# Nanobody replacements against an Intrasporangiaceae endonuclease domain-containing protein

Target sequence: MGESRARLVLVELGLDVRSQVAIYDDDGDFVGRVDFLVDGDVVVEFDGAVKYDGAEGRDALVAEKIREDRLRALGYRVIRLTWADLDRPSYVAGLIRRARGS

Starting nanobody, numbered sequentially along the chain: QVQLQESGGGLVQAGGSLRLSCAASGHRRILLAMGWFRQAPGKEREFVGAILANGRRKSYADSVKDRFTISRDNAKNTVYLEMNNLKPEDTAVYYCAASDEVPGRWYDGDGYDYWGQGTQVTVSS

Backbone model:
Amino acid sequence: MGESRARLVLVELGLDVRSQVAIYDDDGDFVGRVDFLVDGDVVVEFDGAVKYDGAEGRDALVAEKIREDRLRALGYRVIRLTWADLDRPSYVAGLIRRARGS
Amino acid sequence: QVQLQESGGGLVQAGGSLRLSCAASGHRRILLAMGWFRQAPGKEREFVGAILANGRRKSYADSVKDRFTISRDNAKNTVYLEMNNLKPEDTAVYYCAASDEVPGRWYDGDGYDYWGQGTQVTVSS
């Protein structure tokens, strides 16, 4: 549901958007399936803002950070969009421009 | 439909250099992988090198590592192969290949959706 809205926002900005892209590392090992790959360089993830508590929540946050670090090490830029961001197309465009510039 | 057109092949003396180009047309999206394969007479087609759309992820066959450099221009959907210190063993038809997906094993030809007609590279001794 939120991913579908995010896709529309990105497409309407005129970007090259690929959905559900599998990323592998240089050894051929699976790193993750990303929500969107924009212009072949920027990974865009929709974060539904589900908050985890306790040990399972800490483990999930660590795993997600490790995955994100692996994506960045492969040369991808990574941004995360929230529900609030989907109502702000100009802000989303700005996030992508800054990610590509970094 | 997507068409790949190679250029830059030819005859060169051993130790020389060539630059191959391959432009994609008929496709409005960035190709997520582009690469080169080659086939010598009587041999199976082999991987030469590939580059992913982010421009940072590259891979080369061991036999050409350190002598060949791959690059791409995403605005033109074009991939380049700079071949230096060429050897007679590099003589082959060079084929451009491309994919709409990030391949899991990008040295595997089955991971590429589009192929060019090939350009002949001949290295004389």
């Amino acid at each position: 549901m939120g991913e579908s809205r995010a896709r529309l926002v990105l497409v309407e900005l005129g970007l090259d958007v690929r959905s559900q892209v599998a990323i592998y590392d240089d050894d051929g090992d699976f790193v993750g399936r990303v929500d969107f790959l924009v212009d072949g360089d920027v990974v865009v993830e929709f974060d539904g803002a589900v908050k985890y508590d306790g040990a399972e929540g800490r483990d999930a946050l660590v795993a997600e950070k490790i995955r994100e670090d692996r994506l960045r090490a492969l040369g991808y830029r990574v941004i995360r969009l929230t529900w609030a961001d989907l109502d702000r197309p100009s802000y989303v465009a700005g996030l992508i421009r800054r990610a590509r510039g970094s | 439909q997507v068409q790949l057109q190679e250029s830059g092949g030819g005859l060169v003396q051993a130790g020389g250099s060539l630059r191959l180009s391959c432009a994609a047309s008929g496709h409005r999206r960035i190709l997520l992988a582009m690469g080169w394969f080659r086939q010598a007479p009587g041999k199976e087609r082999e991987f030469v090198g590939a580059i992913l759309a982010n421009g940072r992820r590259k891979s080369y066959a061991d036999s050409v590592k350190d002598r060949f450099t791959i690059s791409r221009d995403n605005a033109k959907n074009t991939v380049y192969l700079e071949m230096n210190n060429l050897k007679p063993e590099d003589t082959a038809v060079y084929y451009c290949a491309a994919s709409d997906e990030v391949p899991g094993r990008w040295y595997d030809g089955d991971g590429y959706d589009y192929w060019g007609q090939g350009t002949q590279v001949t290295v004389s001794s």

All structures and outcomes here come from computer prediction, and none is a laboratory measurement.

## 1. N54R+R56D

Variant N54R+R56D has lower predicted affinity than the starting design, the initial running best. In CDR2, Asn54 hydrogen-bonds to the backbone of target Leu74. Arg54 bonds to the Gly75 backbone instead and brings positive charge near target Arg77, while Asp56 gives up the contact Arg56 makes with Gly75. Either change could be responsible.

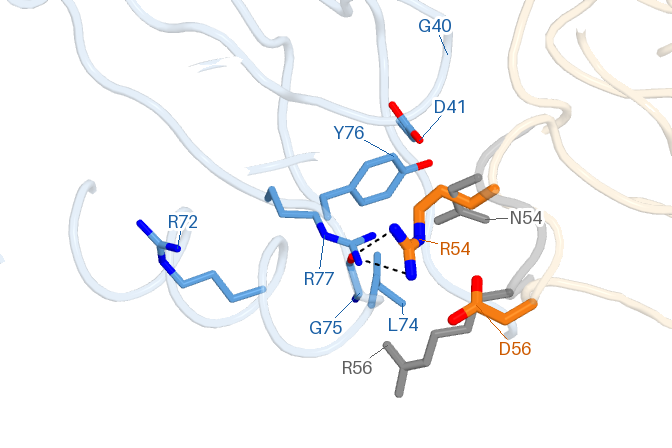
N54R+R56D near target Asp41, Leu74, Gly75 and Arg77, with old side chains gray, new ones orange and target residues blue. The close-ups each come from a single predicted structure, whose polar contacts are dashed; the text goes by what most predictions agree on, which may be fewer bonds.

## 2. I30S

For the I30S variant, the predicted strength of binding shrinks. Ile30, in CDR1, lies against target Asp16 and Asp39, and its backbone hydrogen-bonds to Asp16 and Arg18. The variant cannot be placed reliably on the target. Serine retains the backbone groups, so the bulk of isoleucine probably matters.

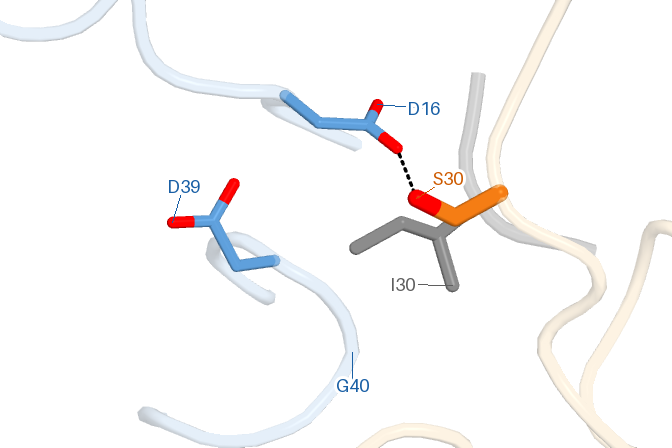
I30S with target Asp16, Asp39 and Gly40.

## 3. R29E+L32E

There is reason to expect that R29E+L32E makes binding much weaker. In CDR1, Arg29 forms a salt bridge with target Asp16, and Leu32 rests against target Arg18 and Leu37. The variant's pose is uncertain. Glu29 might repel Asp16, and Glu32 would put charge into a nonpolar contact, but these effects cannot be separated.

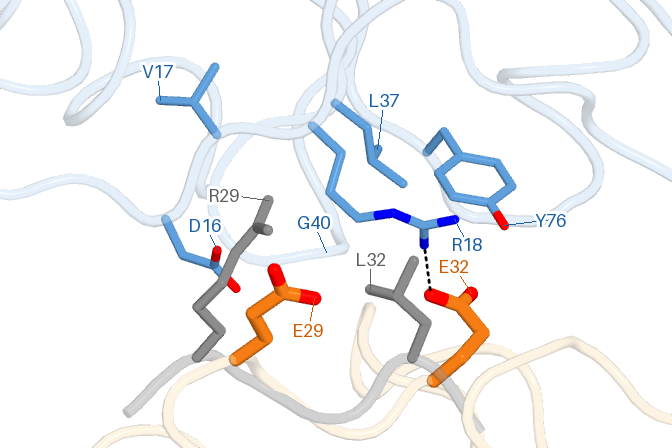
R29E+L32E with target Asp16, Arg18 and Leu37.

## 4. L32F

In the L32F variant, the modelled bond with the target is far weaker than in the running best, and no dependable pose emerges. Phenylalanine is hydrophobic like leucine, but its rigid ring may not fit beside target Arg18 and Leu37.

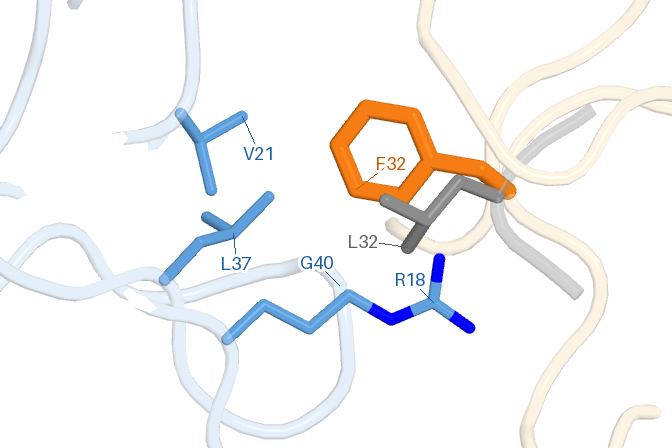
L32F with target Arg18, Val21 and Leu37.

## 5. L32Y

The predicted grip of the L32Y variant on the target loosens. The penalty is smaller than with phenylalanine, but placement is again uncertain, so contacts cannot explain the difference. Both results suggest that a ring is a poor substitute for Leu32.

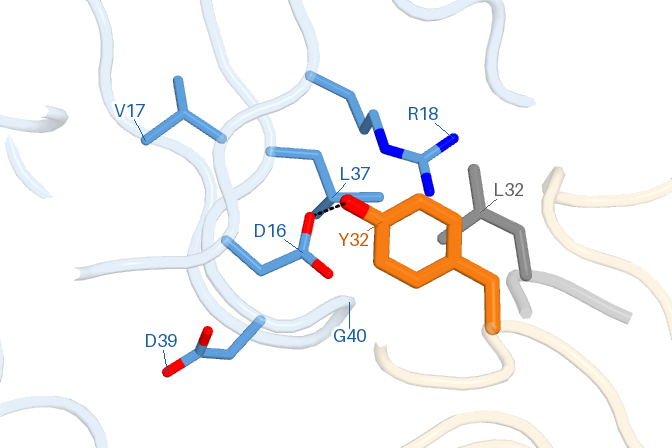
L32Y with target Arg18, Leu37 and Asp39.

## 6. L32M

L32M, compared with the running best, produces roughly equivalent predicted binding. Met32 keeps contact with target Arg18 and exchanges Leu37 for Gly40. Elsewhere, binder Val102 settles against target Val21, and binder Asp100 loses its salt bridge to Arg18. A flexible nonpolar chain appears acceptable here, but the running best retains leucine.

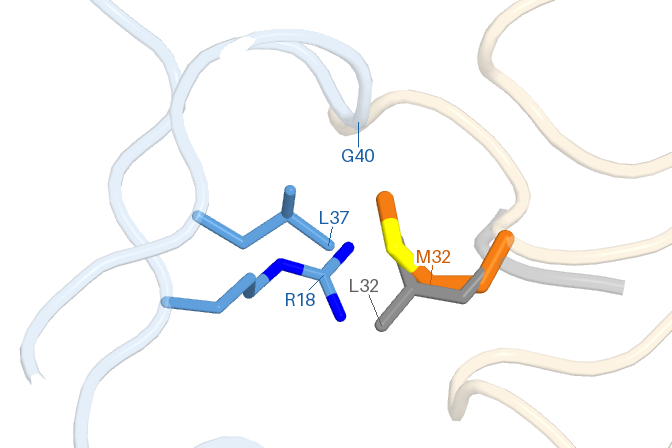
L32M with target Arg18, Leu37 and Gly40.

## 7. R29S+V102A

Variant R29S+V102A has lower predicted affinity than the running best. Ser29 only grazes target Asp16 and Arg18, losing arginine's salt bridge and its hydrogen bond to the target Val17 backbone. In CDR3, Val102 brushes target residues Val21 to Tyr24, whereas Ala102 brushes just Ala22 and Tyr24. The loss at position 29 looks larger, although neither replacement is isolated.

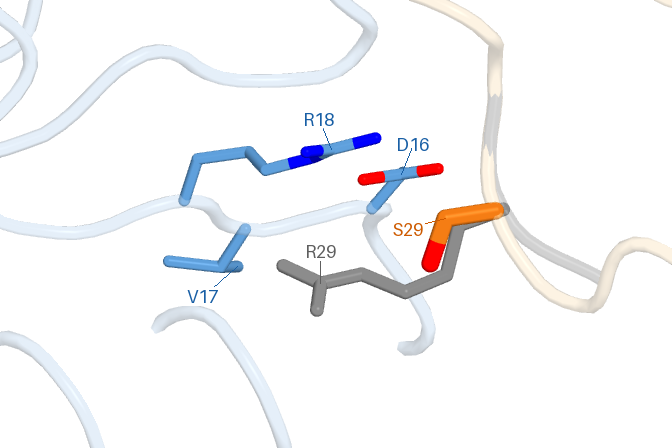
R29S with target Asp16, Val17 and Arg18.

## 8. G104Y

For the G104Y variant, the predicted strength of binding persists about unchanged. Gly104, in CDR3, makes only faint contact with target Tyr24 and Gly28. Tyr104 lies against Tyr24, but this aromatic contact apparently brings no net gain, and it is not carried forward.

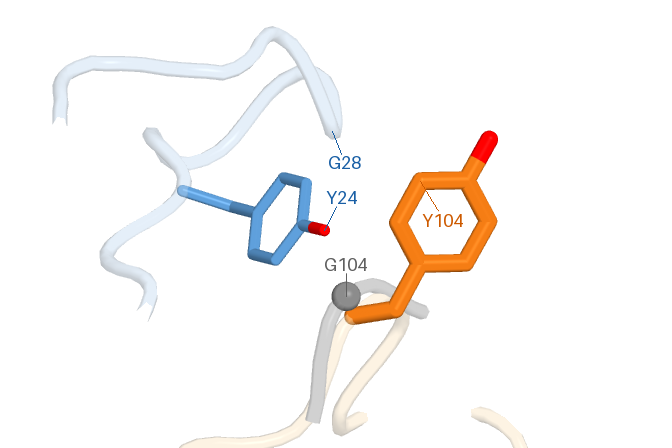
G104Y with target Tyr24 and Gly28.

## 9. L32E+N54L

There is reason to expect that L32E+N54L makes binding much weaker. The pose is unreliable, leaving only chemical inference. Glu32 again replaces a nonpolar group beside target Leu37, and Leu54 lacks a side chain able to hydrogen-bond to the target Leu74 backbone. Both variants containing L32E fare very poorly, but each has another replacement.

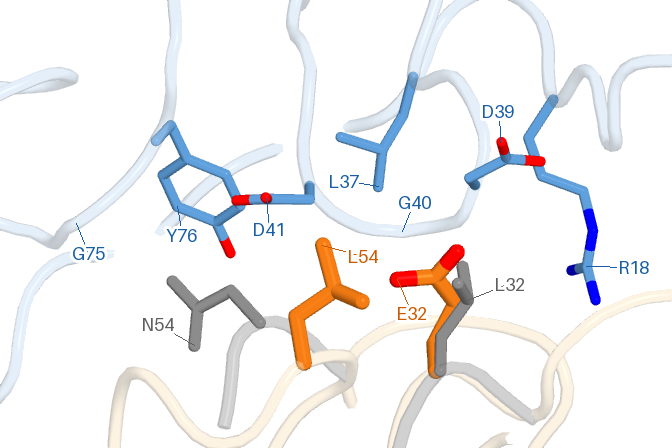
L32E+N54L laid onto the earlier design's pose, with target Arg18, Leu37, Asp41 and Tyr76.

## 10. D100Q

In the D100Q variant, the modelled bond with the target is about as strong as in the running best. Asp100, in CDR3, engages target Arg18 through a backbone hydrogen bond and a salt bridge. Gln100 keeps the former and substitutes a neutral hydrogen bond for the latter, suggesting that the charge is dispensable. The running best retains aspartate.

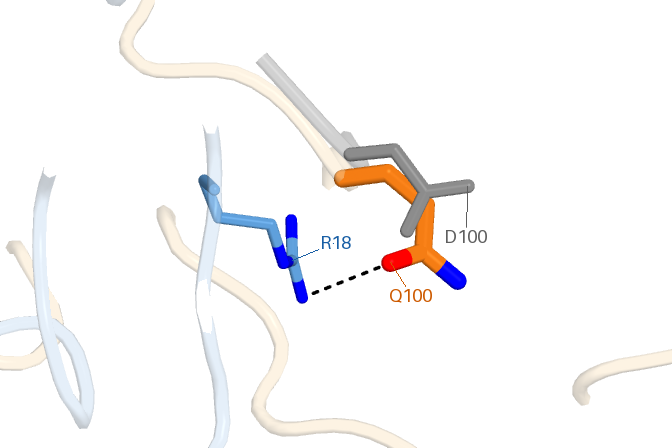
D100Q with target Arg18.

## 11. G104R

The predicted grip of the G104R variant on the target tightens, making it the running best. Unlike glycine, Arg104 lies firmly against target Tyr24 and Gly28, and it hydrogen-bonds to the Gly28 backbone. Tyrosine lacked that bond, so arginine's reach and donor groups may explain the gain, which comes despite loss of the salt bridge between binder Asp100 and target Arg18.

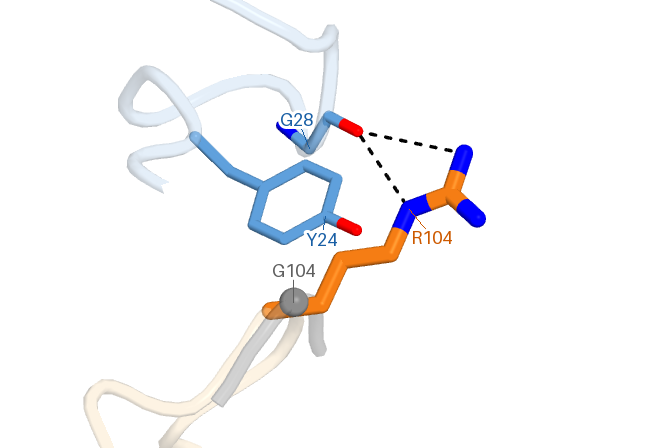
G104R with target Tyr24 and Gly28.

## 12. A53E

A53E, compared with the running best, produces much looser predicted binding. Ala53, in CDR2, sits against target Gly40, and Glu53 extends to the acidic Asp39 as well. Binder Ile30 loses its Asp39 contact and its backbone bond to Asp16, and binder Asn54 loses a backbone bond to Gly40. Crowding and charge repulsion probably outweigh a new hydrogen bond from binder Arg57 to target Tyr76.

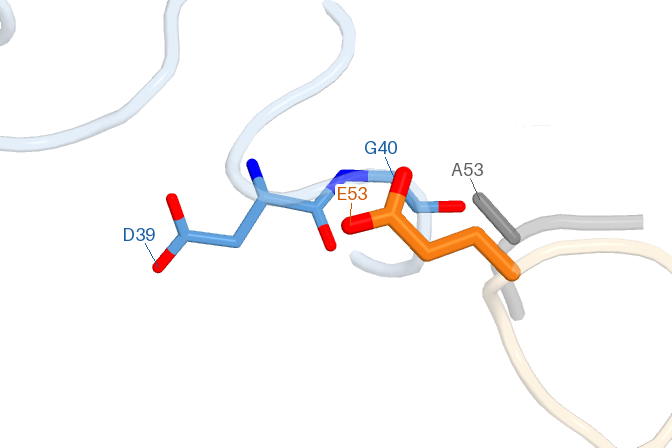
A53E with target Asp39 and Gly40.

## 13. R56I+R57E

Variant R56I+R57E has far lower predicted affinity and no trustworthy pose. In the running best, Arg56 forms a salt bridge with target Asp41 and hydrogen-bonds to the Gly75 backbone. Its CDR2 neighbour Arg57 pairs with target Asp26, bonds to the Tyr24 backbone and lies against Leu74 and Tyr76. Both positive charges disappear, and Glu57 could repel Asp26.

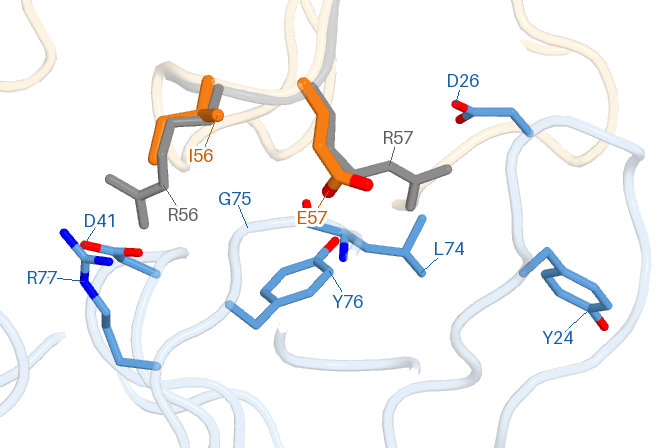
R56I+R57E laid onto the earlier design's pose, with target Tyr24, Asp26, Asp41 and Gly75.

## 14. R104W

For the R104W variant, the predicted strength of binding shrinks. Trp104 still meets target Tyr24 but loses both the contact and the hydrogen bond with Gly28. As with tyrosine, a ring against Tyr24 seems to offer less than arginine does.

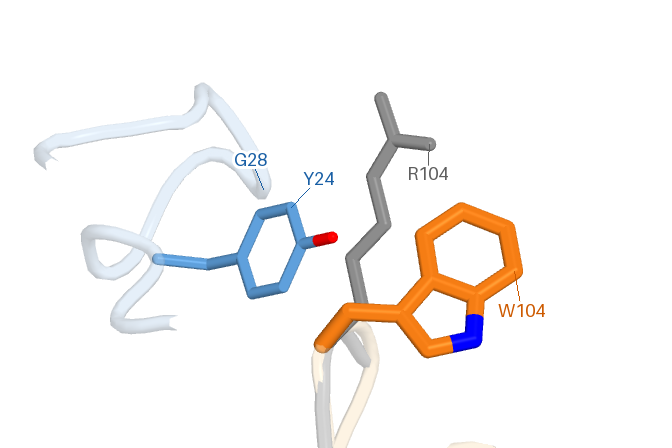
R104W with target Tyr24 and Gly28.

## 15. R29Q

There is reason to expect that R29Q makes binding stronger, and the variant becomes the running best. Gln29 replaces the salt bridge to target Asp16 with a hydrogen bond, keeps the Val17 backbone bond and lies against Asp16 and Arg18. Removing positive charge beside Arg18 while preserving these contacts plausibly helps. Elsewhere, binder Asp100 regains its Arg18 salt bridge, Arg57 gains a hydrogen bond to target Tyr76, and Arg56 loses its Asp41 salt bridge.

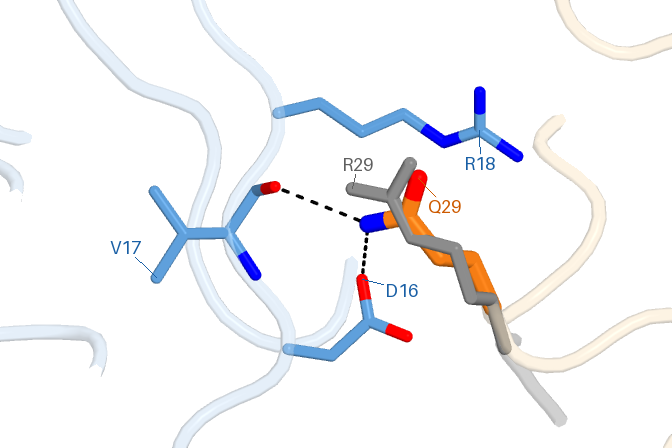
R29Q with target Asp16, Val17 and Arg18.

## 16. R57N+R104K

In the R57N+R104K variant, the modelled bond with the target is weaker than in the running best. The shorter Asn57 touches target Leu74 and bonds to its backbone but gives up Tyr24, Asp26 and Tyr76. Lys104 stays against target Tyr24 and Gly28 without the backbone hydrogen bond. Both losses may contribute.

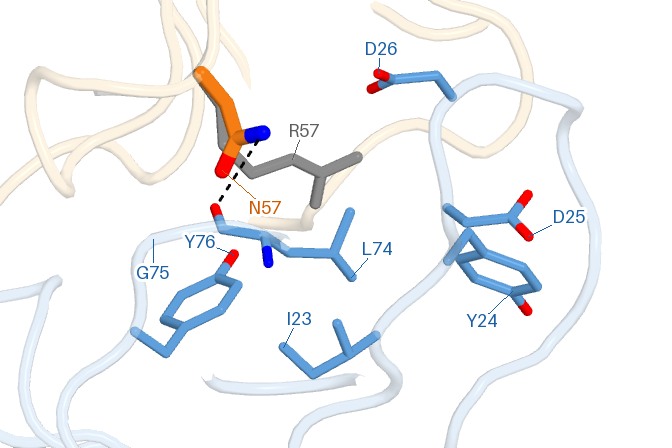
R57N with target Tyr24, Asp26, Leu74 and Tyr76.

## 17. R56I+V102I

The predicted grip of the R56I+V102I variant on the target tightens, and both replacements are kept. Ile56 maintains contact with target Gly75, dropping arginine's backbone hydrogen bond but also its positive charge near target Arg77. Ile102, like valine, only skims target Val21 to Tyr24 and Tyr76. Relief of repulsion is plausible, but the contacts do not settle which replacement helps. The tolerance of Ile56 here points toward R57E as the main problem in variant 13.

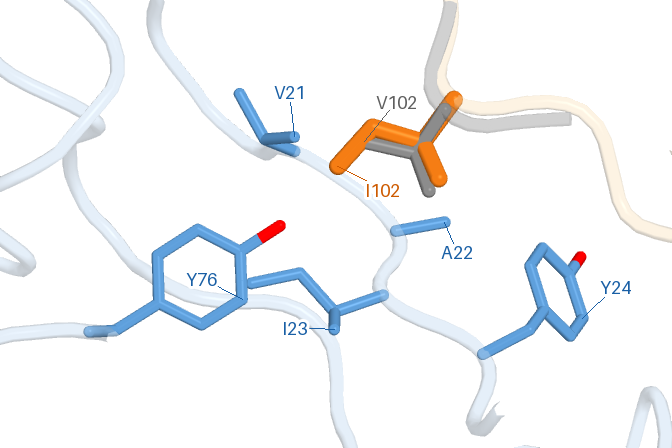
V102I with target Val21, Ala22, Ile23, Tyr24 and Tyr76.

## Final design and target preferences

The overall best design carries R29Q+R56I+V102I+G104R. Its interface is modelled with confidence, and its predicted binding is far stronger than that of the starting nanobody.

Final sequence: QVQLQESGGGLVQAGGSLRLSCAASGHRQILLAMGWFRQAPGKEREFVGAILANGIRKSYADSVKDRFTISRDNAKNTVYLEMNNLKPEDTAVYYCAASDEIPRRWYDGDGYDYWGQGTQVTVSS

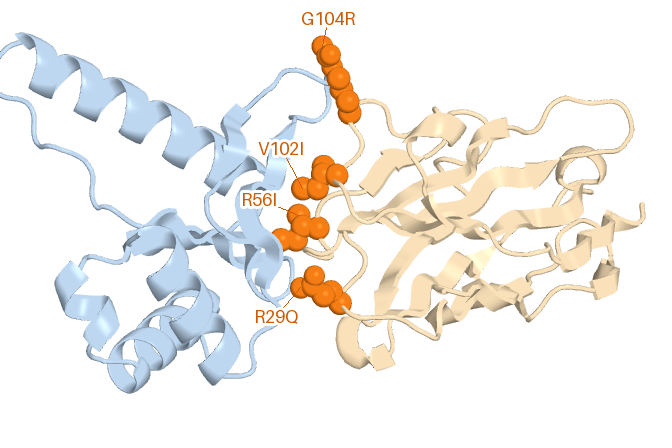
The final complex, with the target pale blue, the binder pale orange and side chains that differ from the start as orange spheres.

Around target Asp16 and Arg18, the predictions favor a neutral hydrogen-bonding side chain of glutamine's length at binder position 29, isoleucine at 30, and leucine or methionine at 32. Position 100 accepts aspartate or glutamine as a partner for Arg18.

In CDR2, they favor a small residue at 53 against target Gly40, asparagine at 54 by the Leu74 backbone, and arginine at 57 spanning Tyr24, Asp26, Leu74 and Tyr76, although 54 and 57 are changed only alongside other positions. In CDR3, arginine at 104 is preferred, probably because it both covers target Tyr24 and bonds to the Gly28 backbone. Isoleucines at 56 and 102 are favored as a pair.

The predictions argue against aromatic rings at 32, serine at 30 and glutamate at 53, and rings at 104 fall short of arginine. Every variant that adds an acidic residue to CDR1 or CDR2 is predicted to bind more weakly, consistent with the aspartates that border this site on the target.